# Substitutions in a minibinder against inorganic pyrophosphatase

The target is inorganic pyrophosphatase from the Terrabacteria group.

Target sequence: MYDEAFWQLLTTLVGSSTINIDRPRGTAHPRYPDVIYPLDYGYLSGTTSGDGDGIDAWLGSQPERRINAILITVDLTKRDSEIKLLIGCTSQEQQTILAFHNRSANQSAILVERPARI

Starting binder: SIADEFERLANLPLTKAQQKRLARVVLARLIKINAFLAAAGGADTPETRRQRAIRKRLIRVGDQLDPGGDVPN

All structures here are computed, as is every verdict on whether a change strengthens, weakens or maintains binding; none is measured.

## Helix 2 and the C-terminal loop

The first design puts P67V/D70L into the binder's C-terminal loop. P67 rests against target K78, while D70 forms a salt bridge with that lysine and lies near the target's acidic D56 and E82. With the pair in place, the target is predicted to be engaged far worse than by the starting binder, our incumbent. No reliable bound structure emerges. Leucine cannot pair with lysine, and losing proline may loosen the loop.

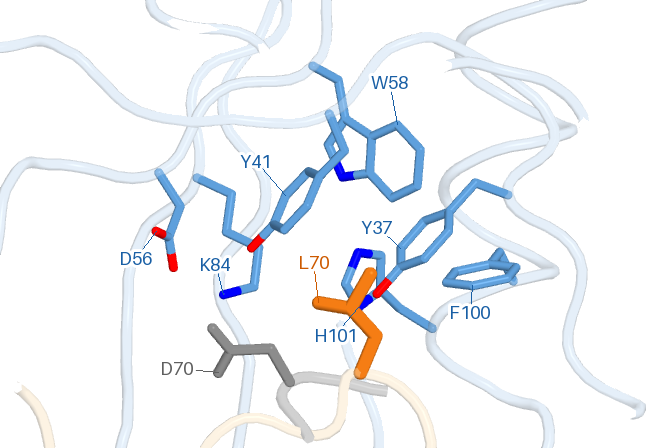
D70L near target D56, K84 and F100, with the old side chain gray, the new one orange and target residues blue. Here and below, any dashes link polar atoms that lie close in one sampled model; the text follows the consensus of the predictions, so the two can differ.

R21L/R24Q/I59Y alters helices 2 and 3. R21 lies against target D53, R24 contacts target Y43 and pairs with D56, and I59 grazes target R31. Compared with the incumbent, this design is predicted to reduce affinity sharply. Its placement is uncertain, but removing two positive charges from an acidic surface is a plausible cause.

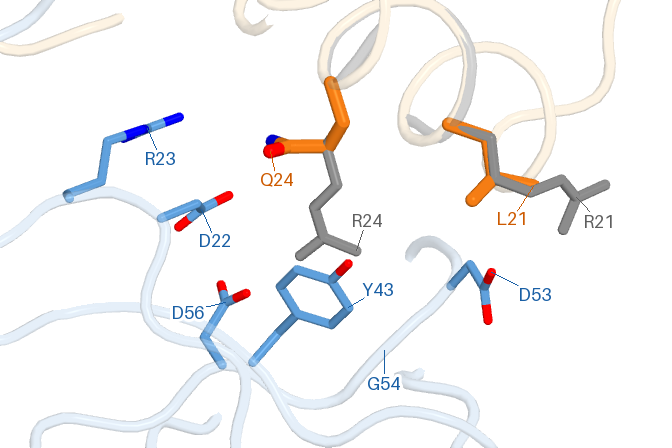
R24Q and R21L, overlaid on the earlier pose, near target Y43, D53 and D56.

R21T/P67F replaces the arginine beside target D53 and the proline against target K78. Scored against the incumbent, its predicted binding is far worse. Again the model cannot place the binder with confidence, so lost charge and an altered loop remain untested explanations.

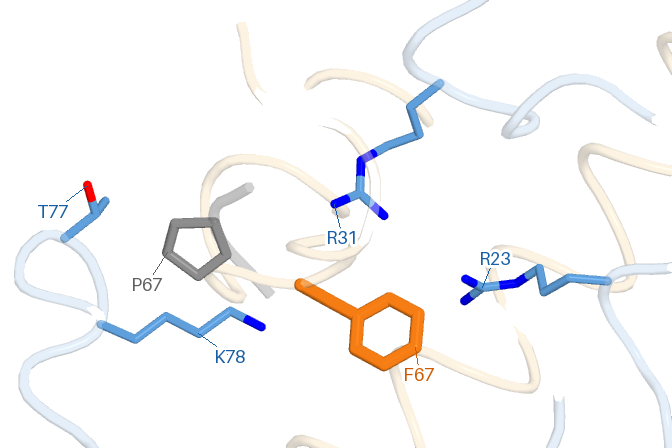
P67F, overlaid on the earlier pose, near target R31, T77 and K78.

G62A/D70S changes a helix 3 glycine that brushes target R31, along with the aspartate paired with target K78. With these in place, modelled engagement falls far below the incumbent's, and no dependable pose is found. Serine is polar but uncharged, so the missing salt bridge may matter, as may the added methyl at 62.

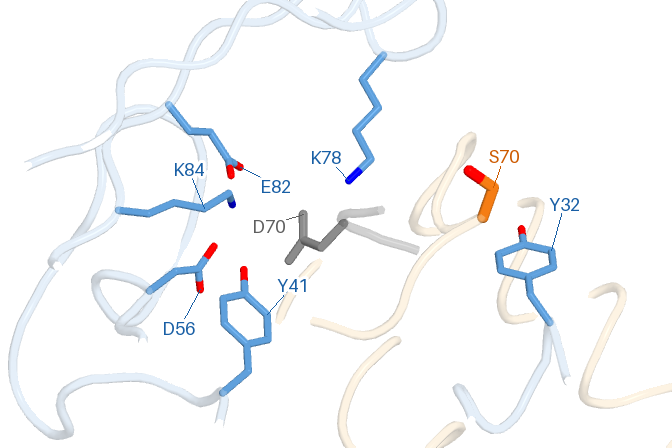
D70S, overlaid on the earlier pose, near target D56, K78, E82 and K84.

## The flanks of the interface

In A17L/G68S, the helix 2 alanine touches target G52 and the loop glycine makes a backbone hydrogen bond to target Y32. The design is predicted to roughly preserve the incumbent's affinity. L17 reaches target D53 as well as G52, and S68 bonds to target D75 instead of Y32. These exchanges may offset one another, and neither substitution is kept.

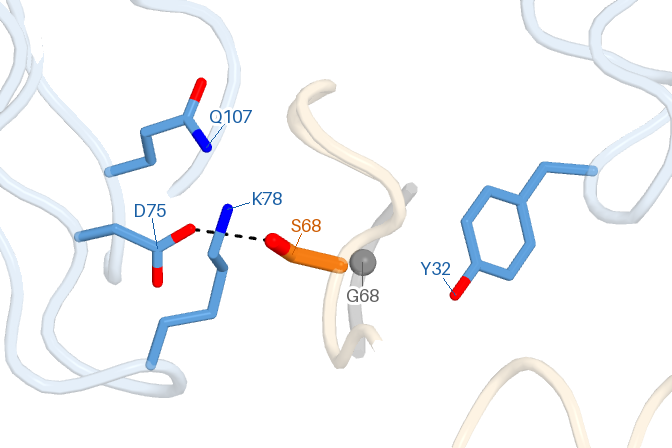
G68S among target Y32, D75, K78 and Q107.

L27D/P72R replaces a helix 2 leucine lying against target R23 and P30, and a loop proline lying against target R103 and Q107. Against the incumbent, its computed binding is far better. D27 keeps the P30 contact and forms salt bridges with target R23 and R31, while R72 meets target Y32 and V35 and pairs with D34. Binder D66 also gains a bridge to R31. Matching charges probably explain the gain, though the two shares cannot be separated. This design becomes the incumbent.

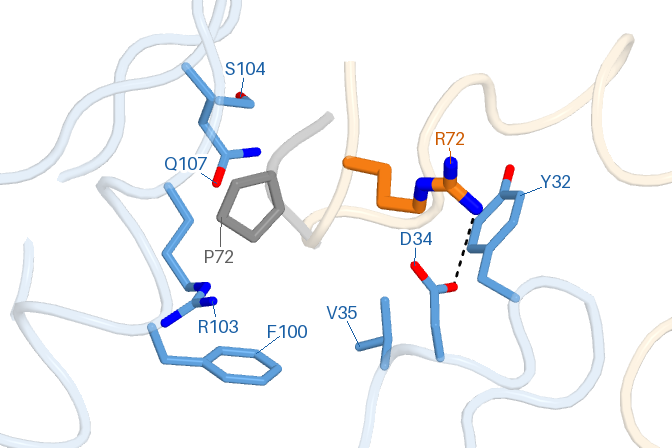
P72R near target Y32, D34, V35 and Q107.

Next comes A17H/R21I/G62E. A17 contacts target G52, R21 now only skims target D53, and the G62 backbone bonds to target R31. With all three in place, the target is predicted to be engaged much worse than by the incumbent. H17 makes only glancing contact and I21 none that lasts. E62 pairs with R31, but binder D27 and L30 lose their hold on it, suggesting that the new bridge comes at the expense of existing contacts.

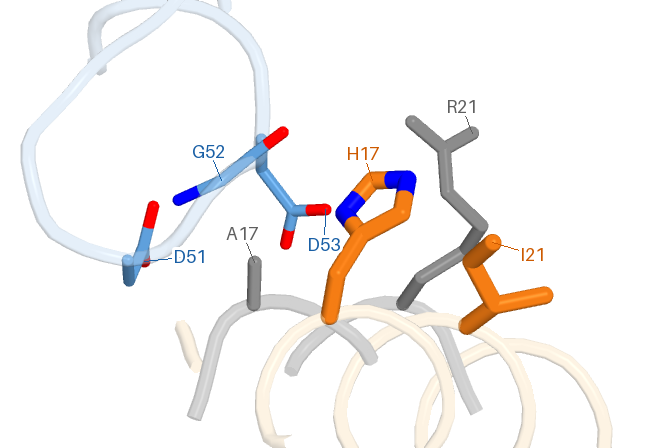
A17H and R21I beside target D51, G52 and D53.

## Around target R31 and K78

I59N/D66L changes an isoleucine packed against target R31 and a loop aspartate that bridges target R31 and K78. Relative to the incumbent, it is predicted to reduce affinity. N59 only brushes the target, and L66 keeps a backbone hydrogen bond to R31 but neither salt bridge. A backbone contact can survive a substitution that removes the side chain's likely contribution.

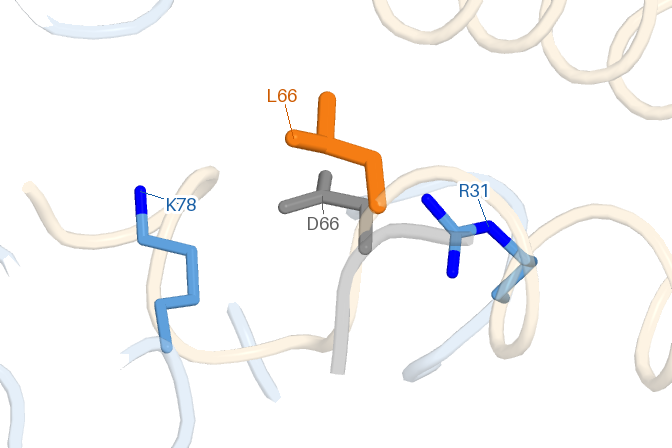
D66L with target R31 and K78.

In D63M/P67T/N73D, helix 3's D63 pairs with target R31 and hydrogen-bonds to Y32, P67 sits on target T77 and K78, and the terminal N73 grazes target T77, S104 and N106. Its predicted binding is judged far worse than the incumbent's. M63 retains only packing against Y32, T67 just reaches T77, and D73 finds no steady partner. Binder D66 and G68 lose their backbone bonds to the target, so the loop may be losing its anchorage.

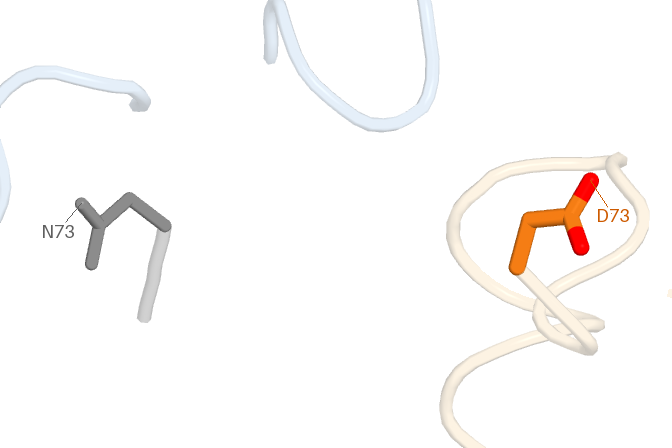
N73D, with the old binder overlaid on the new pose and no target residue near enough to draw.

D66Y/D70Y replaces two loop aspartates: D66 bridges target R31 and K78, and D70 now bridges target K78 and K84. With both tyrosines in place, modelled engagement is worse than the incumbent's. Y66 lies against K78 and hydrogen-bonds to target E82, while Y70 settles on target V35, F100 and Q107. The aromatic contacts apparently do not repay the lost charge pairs.

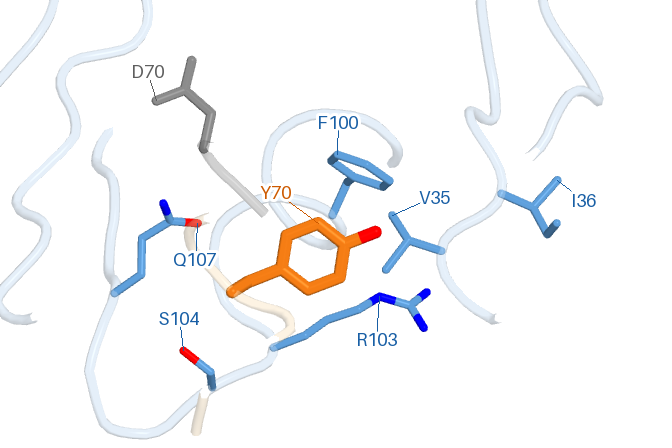
D70Y near target V35, F100 and Q107, with the old binder overlaid on the new pose.

D27M/D66Q alters both aspartates that gained bridges to target R31 in the incumbent; D27 also pairs with target R23, and D66 with target K78. The design is predicted to reduce affinity greatly. M27 lies along target H29, P30 and R31, and Q66 keeps only the backbone bond. Neutral side chains seem poor partners for this basic patch.

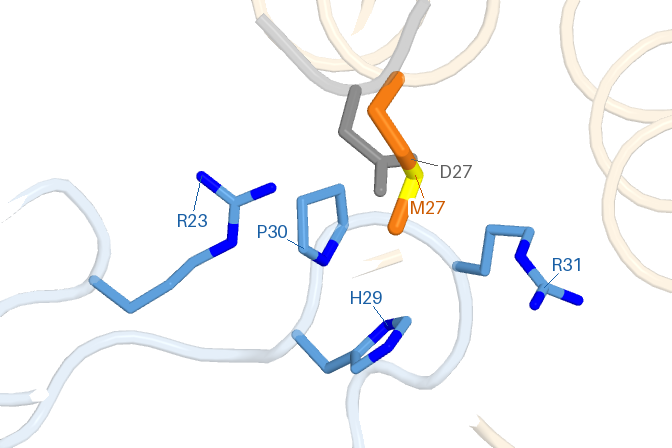
D27M beside target R23, H29, P30 and R31.

I59F/D70S changes the isoleucine against target R31 and the aspartate paired with target K78 and K84. Scored against the incumbent, its computed binding is far worse. F59 still contacts R31, but S70 scarcely reaches K78. Although D70 sits near target acids, its attraction to the lysines may outweigh that repulsion.

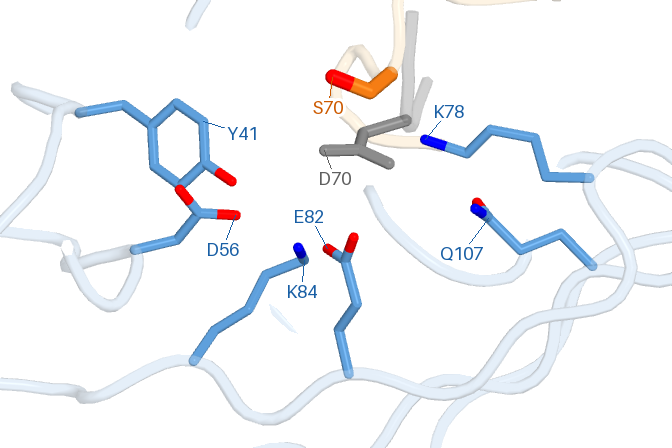
D70S near target D56, K78, E82 and K84.

## Helix 2 and the binder's terminus

In A17G/Q19K/N73D, A17 touches target G52, Q19 in the same helix has no steady target contact, and N73 lightly meets target T77, S104 and N106. With these substitutions in place, the target is predicted to be engaged better than by the incumbent. G17 grazes target D53 and K19 remains free, but D73 hydrogen-bonds to target S104 and the backbone of A105 and N106. Binder K16 also reaches target D80. The terminal bonds may help, yet N73D made none alongside D63M/P67T, so they appear to depend on context. All three substitutions pass into the new incumbent.

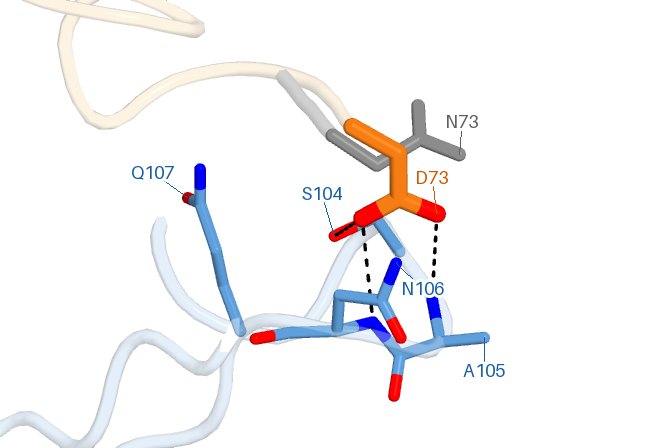
N73D beside target S104, A105, N106 and Q107.

R21K/R24I/L30V runs along helix 2, where R21 now pairs with target D53, R24 contacts target Y43 and pairs with D56, and L30 lies on target R31. Compared with the incumbent, it is predicted to reduce affinity substantially. K21 maintains the salt bridge, I24 loses steady contact, and V30 meets target P30 instead of R31. The missing R24 interactions are a likely cause, though not an isolated one.

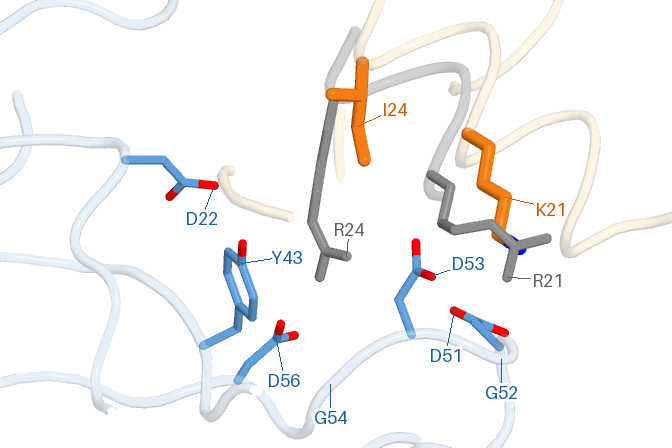
R24I and R21K near target Y43, D53 and D56.

## Helix 3, the loop and their neighbors

D63E/D66A lengthens the acid that binds target R31 and Y32 and truncates the one bridging target R31 and K78. Its predicted binding is judged far worse than the incumbent's. E63 keeps both interactions, whereas A66 holds only the backbone bond, and binder I59 and P67 lose contacts. As with the other replacements at 66, the absent charge is a reasonable suspect.

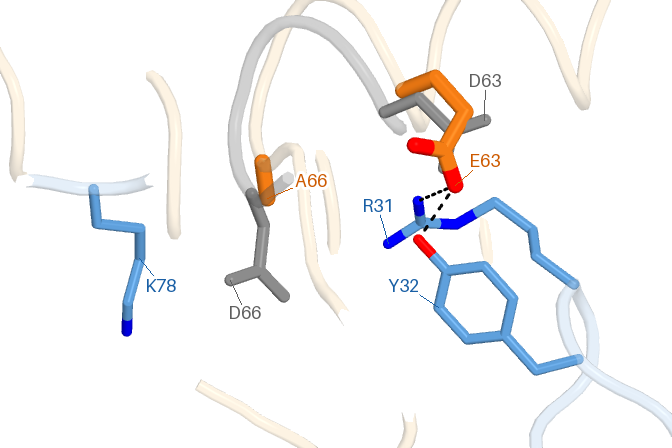
D63E and D66A with target R31, Y32 and K78.

G68F/D70Y replaces the glycine bonded to target Y32 and the aspartate bridging target K78 and K84. With these rings in place, modelled engagement is worse than the incumbent's. F68 contacts target H29, Y32, V35 and F100, and Y70 lies on target R103 and S104. Binder V71 loses Y32 and V35, so F68 may largely take over an occupied surface while the bridges from position 70 are forfeited.

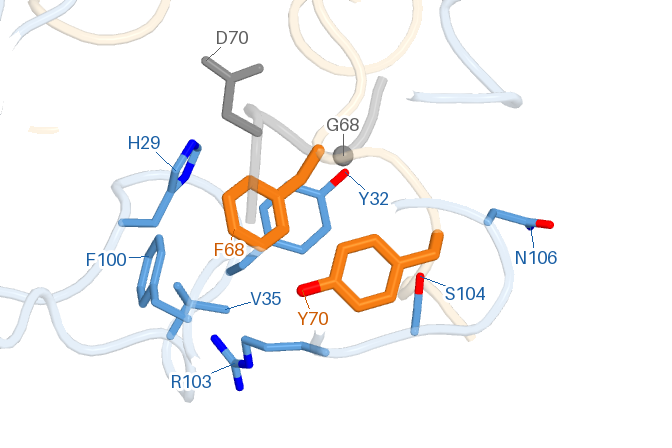
D70Y and G68F near target Y32, V35, F100 and R103, with the old binder overlaid on the new pose.

In L30A/V71R, L30 contacts target R31, and the loop's V71 nestles against target Y32, V35 and F100. The design is predicted to reduce affinity far below the incumbent's. A30 only skims target P30. R71 still meets F100 but brings its charge close to target R103, and binder D70 loses both lysine bridges. A long cation seems ill suited to this hydrophobic spot.

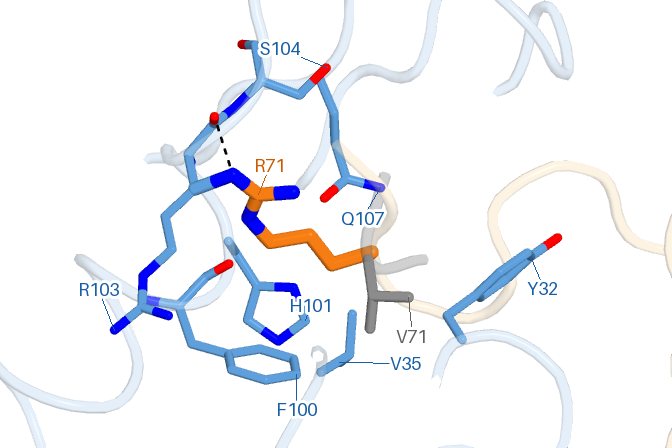
V71R near target Y32, V35, F100 and R103.

K20E/R72E reverses two charges. K20 in helix 2 pairs with target D56, while R72 lies on target Y32 and makes a backbone bond to Q107. Against the incumbent, computed binding is worse. E20 bonds to the backbone of target D53 but approaches the like charge of E82. E72 just brushes target S104, and binder D73 loses its hydrogen bonds. Repulsion and a loosened terminus could both contribute, and the incumbent stands.

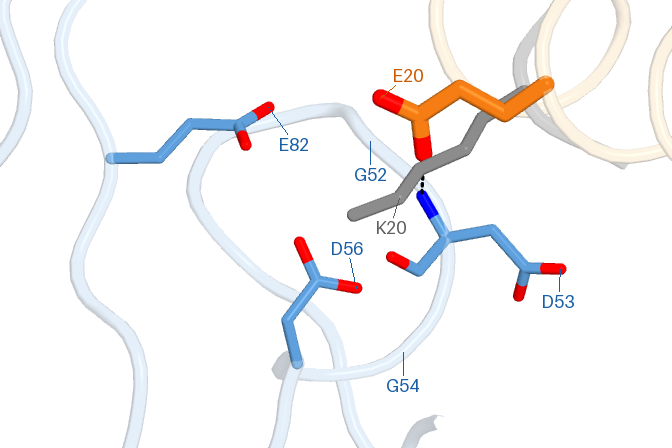
K20E near target D53, D56 and E82.

## What the predictions favor

The best design carries A17G/Q19K/L27D/P72R/N73D. It has a confidently modelled interface and is predicted to bind far better than the starting binder.

Final binder: SIADEFERLANLPLTKGQKKRLARVVDARLIKINAFLAAAGGADTPETRRQRAIRKRLIRVGDQLDPGGDVRD

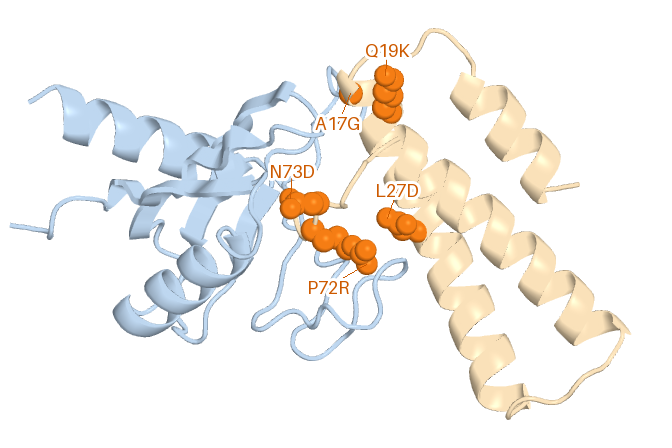
The final complex, with the target pale blue, the binder pale orange and side chains that differ from the start as orange spheres.

Since substitutions always came in groups, each positional preference is an inference. The predictions chiefly favor matching the target's charges. Basic binder residues at 16, 20, 21 and 24 face the target's acidic D53, D56, D80 and E82. Aspartates at 27, 63, 66 and 70 face its basic R23, R31, K78 and K84.

Around these pairs, the models favor keeping binder L30, I31 and I59 against target P30 and R31, and a compact hydrophobic residue at 71 against target Y32, V35 and F100. They also favor proline at 67, glycine's backbone bonds at 62 and 68, arginine at 72, and a terminal aspartate able to bond to target S104 through N106.

The changes to avoid, on these predictions, are neutralizing or reversing paired charges, trading the loop's aspartates for aromatic bulk, and adding contacts that displace existing ones.